# Minibinder design against a pyridoxamine 5'-phosphate oxidase domain protein

The target was a pyridoxamine 5'-phosphate oxidase N-terminal domain-containing protein.

Target sequence: MKLGQDEMRSRFERERSVRLATVDERGGAHVVPVIFVVDGDILYSPTDRPKNGAPRPKRLRNLDHDQRVTVLADLYDDDWLKAWWVRLRGTGRVVGESPERTRALGLLDRKYGQFDGPRYLRDGGPVLAVDIKDWLGWAFSDRPAQTDRPRPWHERLRRRPR

Starting binder: GGQTAAEAEADAEVNEVELMMGRAYLGKFQRYAEAIRDASNDVKQALVNQLVKFKAFHQRERAKSKSEDHKKQLKKIIKKTAKLIKKVQLSM

Here is the predicted structure of the unmutated complex.
């Protein structure tokens, strides 16, 4: 079933890793997993600082000629009731030193800061921002995934094929 | 009013993936039903319960659909699911 806006945002924002797609200079798809936050209608994802003359990450370089960004979160599970996907699309931009970068890193630190996260995020590279234009999502169930559920029905069935 | 072109395109994208997921899980159910043909009635009934919910999901999606092709493809999934339910029940 097609998801409403609130459910799409809830499922997407709970994910810790999503797939971010950009368009390379030859029109090819470039897709990598990223960490992220969503703040209003903007997705922010950190990048590493280039070292010793290394090029910027490909996903940033791709924005120089094509700003289209697509981001996918999904869950496939042997329990069919858990399967869903949510896609957002928007316009990508590179956020350098600025109040916006400082805010984005603060939000990222809140979501992912469990080690030396603040130093890692502050000493990183620019932030990739996506100005979100649209959302699309689907699920078998209208209920959000729960972290504290019993074993799935299919694991019981699989253990007893006889 | 009618549905916009953008809304129709979004529905078409969702419908295509929904059918792909439905067919993939139906295939899984069919293989699992074969694997448990000698299992206890408790195991078979657990599968039937899931198949009934799976069928009901696709029936609701068919009732809501604005696409004749989507409805037709959903009908195929519903029919195969009903056949699988009967097959498992008869083995009980």
């Amino acid at each position: 079933m097609k998801l409403g806006q609130d459910e799409m945002r809830s499922r997407f924002e709970r994910e810790r890793s999503v797939r971010l797609a950009t368009v390379d200079e030859r029109g090819g798809a470039h897709v990598v997993p990223v960490i992220f936050v969503v703040d209003g209608d903007i997705l922010y994802s950190p990048t590493d600082r280039p070292k010793n003359g290394a090029p910027r990450p490909k996903r940033l370089r791709n924005l120089d000629h094509d700003q289209r960004v697509t981001v996918l979160a999904d869950l496939y599970d042997d329990d069919w009731l858990k399967a869903w996907w949510v896609r957002l699309r928007g316009t990508g931009r590179v956020v350098g030193e600025s109040p916006e970068r400082t805010r984005a890193l603060g939000l990222l630190d809140r979501k992912y800061g469990q080690f030396d996260g603040p130093r890692y995020l502050r000493d990183g590279g620019p932030v990739l921002a996506v100005d979100i234009k649209d959302w699309l999502g689907w699920a078998f169930s209208d209920r959000p995934a729960q972290t504290d559920r019993p074993r799935p029905w299919h694991e019981r069935l699989r253990r007893r094929p006889r | 009013g009618g549905q916009t072109a953008a809304e129709a395109e979004a529905d078409a994208e969702v419908n295509e993936v929904e059918l792909m997921m439905g067919r993939a899980y139906l295939g899984k159910f069919q293989r699992y039903a074969e694997a448990i043909r000698d299992a206890s009635n408790d195991v078979k009934q657990a599968l039937v319960n899931q198949l009934v919910k799976f069928k009901a999901f696709h029936q609701r999606e068919r009732a809501k659909s604005k696409s004749e092709d989507h409805k037709k493809q959903l009908k195929k999934i519903i029919k195969k699911t009903a056949k699988l339910i009967k097959k498992v029940q008869l083995s009980m």

All structures and outcomes described here were predicted by a model, and none was measured experimentally.

## The target's tryptophan-rich face

Mutating binder Lys28 to Ile and Phe57 to Ile lowered the predicted affinity. Lys28, on the first helix, had formed a salt bridge with target Asp78, while Phe57, on the second, had rested against target Met1, Trp80, Trp138 and Phe140. The mutant could not be placed reliably on the target. Losing either the charge or the broad ring could have been responsible.

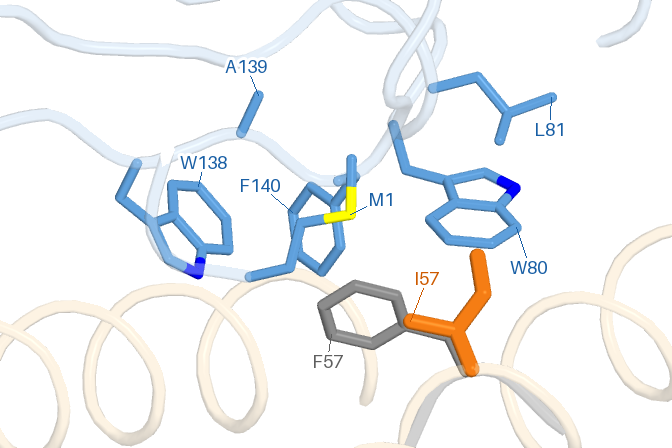
Phe57 to Ile near target Met1, Trp80, Trp138 and Phe140, overlaid on the earlier pose, with the old side chain gray, the new one orange and target residues blue. In every panel, a dashed line is a polar contact in that particular model; the discussion ignores those that don't recur across predictions.

The Val17 to Ile mutant was built from the current lead, still the starting design, and was predicted to be a far weaker binder. Val17 had lain against Trp85 on a target strand, and the mutant had no dependable pose. Isoleucine adds just one methylene group, which suggested very little spare room there.

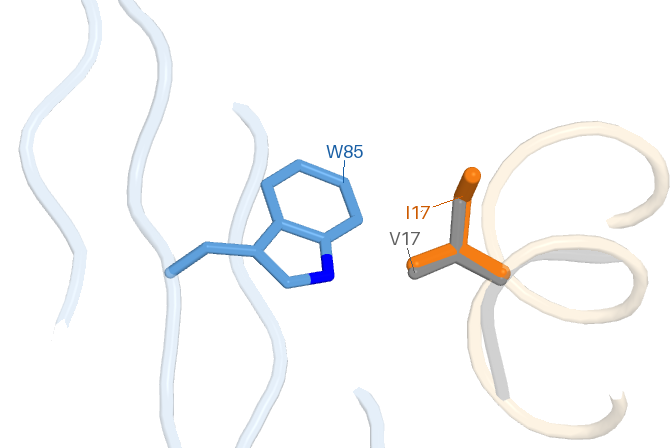
Val17 to Ile beside target Trp85, overlaid on the earlier pose.

Once binder Tyr32 was changed to Asp, the modelled interaction was undermined. The tyrosine had covered Leu157 on a target helix, and the mutant's position was uncertain. A short, charged side chain was probably a poor substitute against that nonpolar surface.

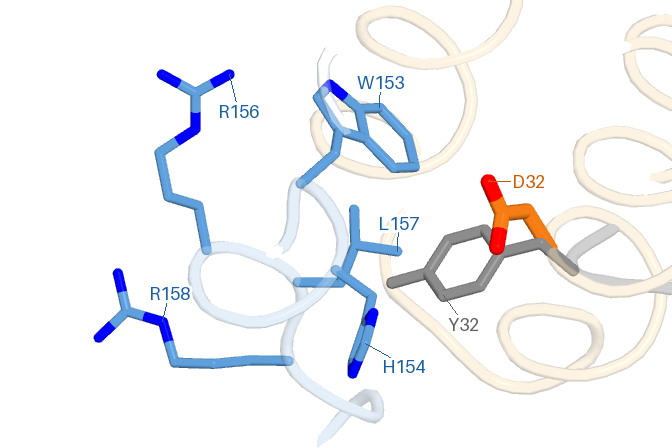
Tyr32 to Asp near target Trp153, His154 and Leu157.

When Val14 to Ser and Gln50 to Arg were made together, the current lead remained the better predicted binder. Val14 had nestled among target Lys2, Trp85, Leu136 and Trp138. Gln50 had hydrogen-bonded to target Trp80 and touched Trp153. No convincing pose emerged. Serine may have given up hydrophobic contact, or arginine may have brought unsuitable bulk and charge.

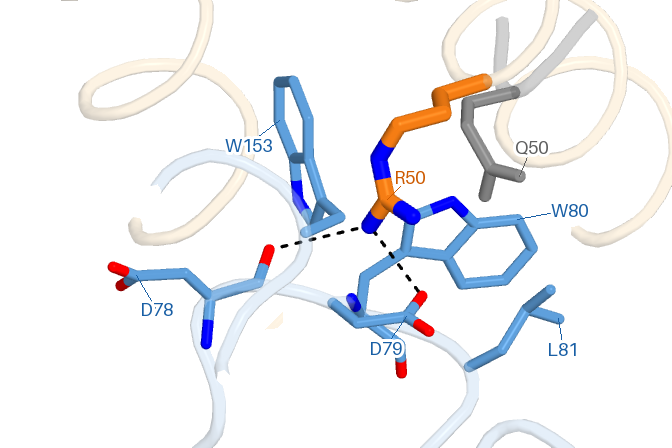
Gln50 to Arg near target Asp79, Trp80 and Trp153.

With Lys53 to Met included, the binder was expected to outbind the current lead. On the second helix, methionine kept lysine's contact with target Trp80 and also reached Leu81. Elsewhere, binder Ile36 met target Leu157. An uncharged chain of similar length plausibly suited this greasy surface better, and the mutant became the current lead.

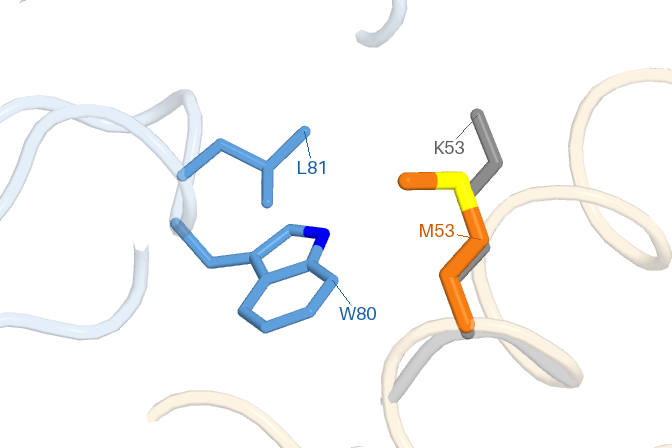
Lys53 to Met beside target Trp80 and Leu81.

## Along the binder's first helix

For the Glu13 to Ile mutant, predicted affinity went up. Glutamate's salt bridge with target Arg87 gave way to isoleucine packing against target Leu136, and binder Leu47 gained contact with target Trp153. An exposed salt bridge competes with water, so the nonpolar contact may have been worth more. This mutation was carried forward.

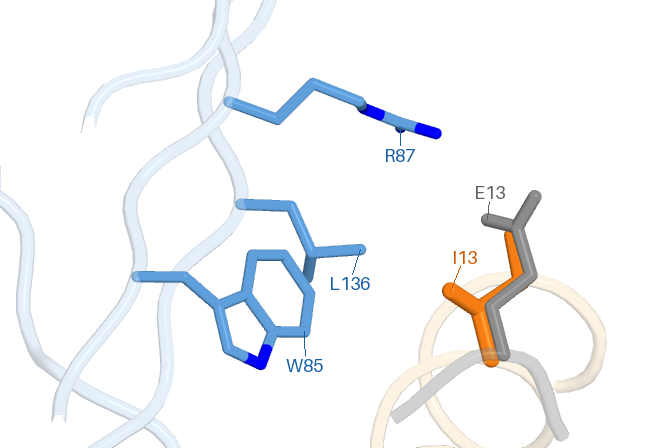
Glu13 to Ile near target Trp85, Arg87 and Leu136.

Changing Ala10 to Pro along with Glu61 to Leu sharply lowered the computed affinity. Ala10 had touched target Leu136, and Glu61, on the second helix, had touched target Met1. The mutant lacked a trustworthy pose. Proline cannot donate a backbone hydrogen bond and may have distorted the helix, although its effect was not separated from leucine's.

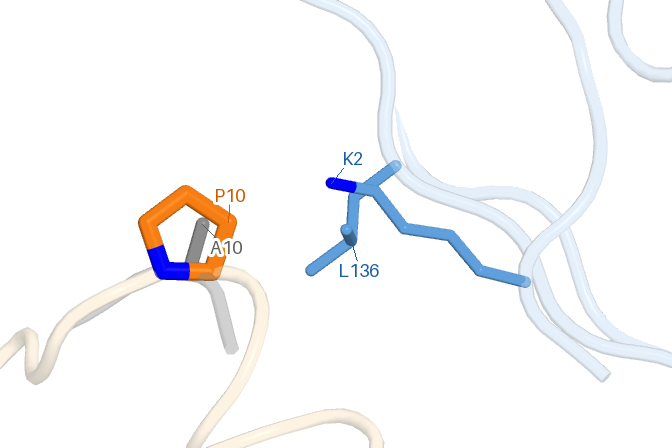
Ala10 to Pro near target Lys2 and Leu136.

A mutant carrying Met21 to Phe and Ala39 to Ser was predicted to bind far more weakly than the current lead. Met21 had fitted against target Trp138 and Phe140, whereas Ala39, in a binder loop, had no consistent target contact. The model found no reliable arrangement. A rigid ring crowding the space of a flexible methionine was the likelier cause, though an unproven one.

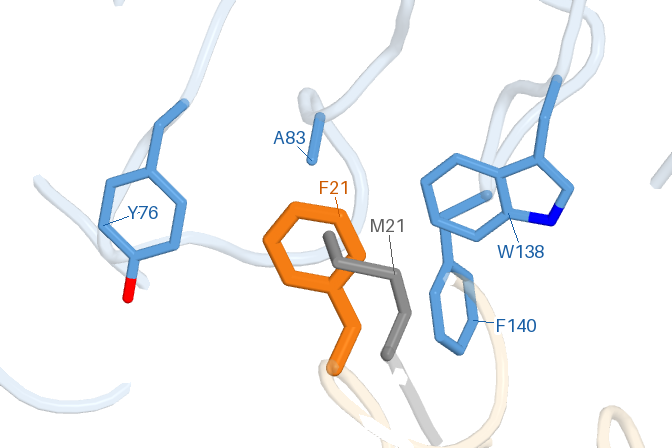
Met21 to Phe near target Tyr76, Trp138 and Phe140.

Once Tyr25 to Trp and Tyr32 to His were introduced, the predicted interaction was severely weakened. Tyr25 had sat among target Tyr76, Trp80, Ala83 and Phe140, hydrogen-bonding to the Asp77 backbone. Tyr32 had by then been touching target Trp153, His154 and Leu157. The mutant's placement was doubtful. Tryptophan may have been too large for its site, or histidine too small and polar for its own.

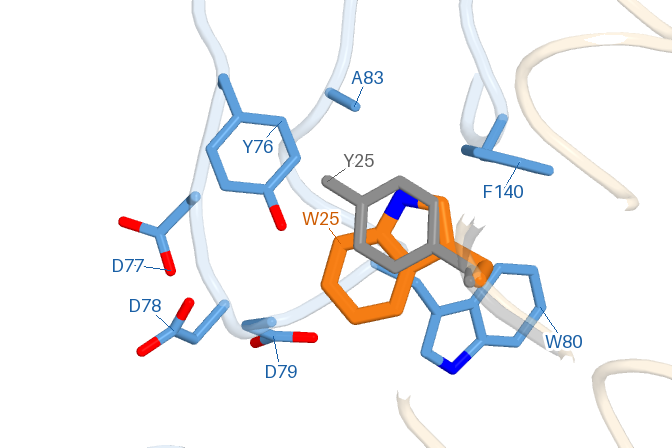
Tyr25 to Trp near target Tyr76, Asp77, Trp80 and Phe140, overlaid on the earlier pose.

## The rim and center of the interface

With Met20 to Ser and Ala46 to Asp in place, the current lead was outperformed in predicted binding. Binder position 20 had no lasting target contact before or after. On the second helix, Ala46 had had none either, and Asp46 only grazed target Arg156. Binder Phe57 regained target Trp138, but the contacts of binder Tyr32, Leu47 and Met53 with target His154, Trp153 and Leu81, respectively, were lost. Charge attraction may have helped, but the contacts did not clearly explain the gain. Both mutations were kept.

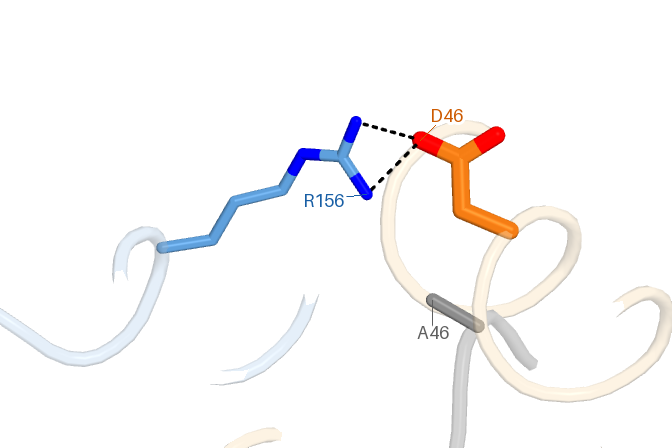
Ala46 to Asp near target Arg156.

With Tyr25 to Phe, the binder was expected to track the current lead closely. The ring stayed against target Tyr76, Asp78, Trp80 and Phe140, but lost Ala83 and the hydrogen bond to the Asp77 backbone. Binder Phe57 also slipped off target Trp138. The ring apparently mattered more than the hydroxyl, and the current lead was retained.

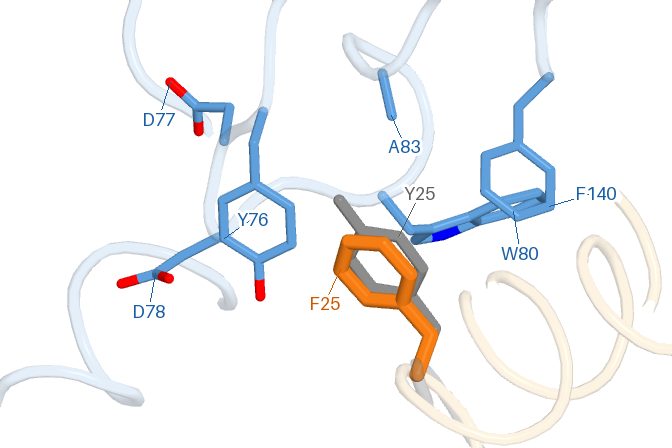
Tyr25 to Phe among target Tyr76, Asp77, Trp80 and Phe140.

For the Phe29 to Gly mutant, predicted affinity fell steeply. Phe29 had spanned target Trp80 and Trp153, and without it the binder had no well-defined pose. Glycine removed the side chain entirely and tends to destabilize helices, so both packing and folding may have suffered.

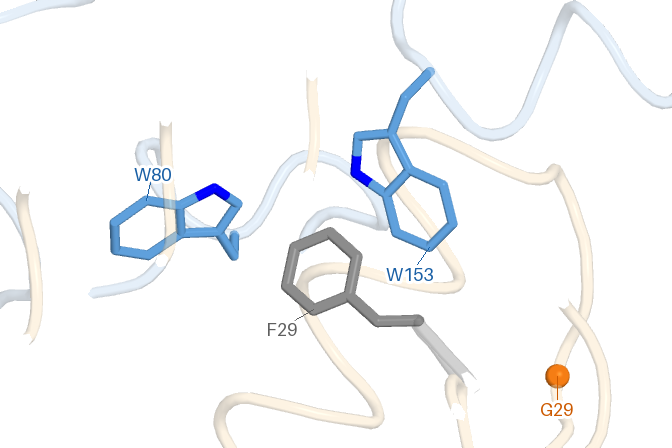
Phe29 to Gly near target Trp80 and Trp153, overlaid on the earlier pose.

Mutating Lys28 to Arg left the predicted affinity essentially unchanged. Like lysine, arginine lay against target Asp78 and formed a salt bridge with it. Either long, positive side chain seemed to serve, and the mutation was not adopted.

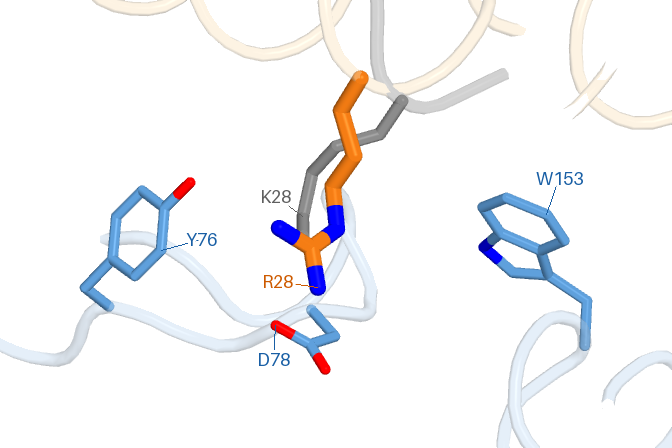
Lys28 to Arg near target Tyr76 and Asp78.

## Around target Trp85 and the Trp80 loop

The mutant combining Val17 to Ala with Gln50 to Glu was the stronger predicted binder and became the current lead. Alanine still touched target Trp85, consistent with the tight space inferred from isoleucine. Glu50 preserved glutamine's hydrogen bond to target Trp80 and its contact with Trp153. It also added a salt bridge to target Arg149, despite lying near the negative Asp79.

Binder Val14, Tyr32 and Ile36 picked up target Lys2, His154 and Leu157, respectively, while binder Phe57 lost target Trp138. A nearby target arginine could explain why glutamate appeared in a better mutant and Arg50 in a worse one, but neither was tested alone.

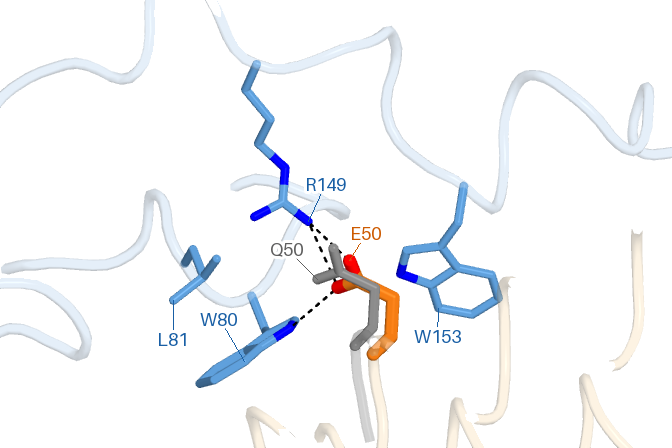
Gln50 to Glu near target Trp80, Arg149 and Trp153.

Once Ala8 to Lys and Tyr25 to Phe were made, the modelled interaction was about as strong as in the current lead. Binder position 8 had no persistent target contact with either side chain. Phe25 again lost target Ala83 and the Asp77 hydrogen bond, keeping its aromatic neighbors and touching Asp78. Binder Met21 gained target Tyr76, while binder Asp46 lost a salt bridge with target Arg156 and binder Phe57 left target Met1. Neither mutation was carried forward.

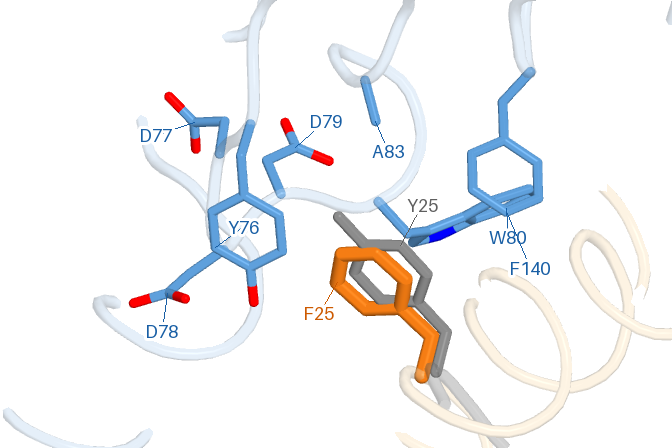
Tyr25 to Phe beside target Tyr76, Asp78, Trp80 and Phe140.

## What the target wants from a binder

The best design carried Glu13 to Ile, Val17 to Ala, Met20 to Ser, Ala46 to Asp, Gln50 to Glu and Lys53 to Met. It was predicted to bind far better than the starting design, with a confidently modelled interface.

Final binder: GGQTAAEAEADAIVNEAELSMGRAYLGKFQRYAEAIRDASNDVKQDLVNELVMFKAFHQRERAKSKSEDHKKQLKKIIKKTAKLIKKVQLSM

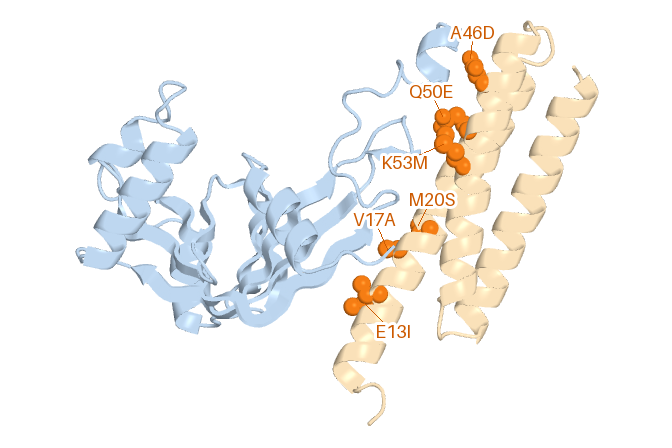
The whole final complex, with the target pale blue, the binder pale orange and side chains that differ from the start shown as orange spheres.

The predictions favored an aromatic core, with binder Tyr25, Phe29, Phe54 and Phe57 around target Trp80, and binder Tyr32 against target Trp153 and Leu157. Phenylalanine served about equally well at position 25. Nonpolar side chains were preferred at binder positions 13 and 53, and a small one at 17. Binder Val14, Glu18 and Met21 stayed against target Trp138, with Glu18 supplying a hydrogen bond, although none was tested alone.

Around that core, the modelled interface paired opposite charges: lysine or arginine at binder position 28 faced target Asp78, and acids at 46 and 50 faced target Arg156 and Arg149. The evidence for those acids came only from double mutants.

The predictions argued most directly against added bulk at binder position 17, glycine at 29 and aspartate at 32. Proline at 10, serine at 14, larger rings at 21 or 25, histidine at 32, arginine at 50 and isoleucine at 28 or 57 also called for caution, though each was disfavored only in combination with another mutation.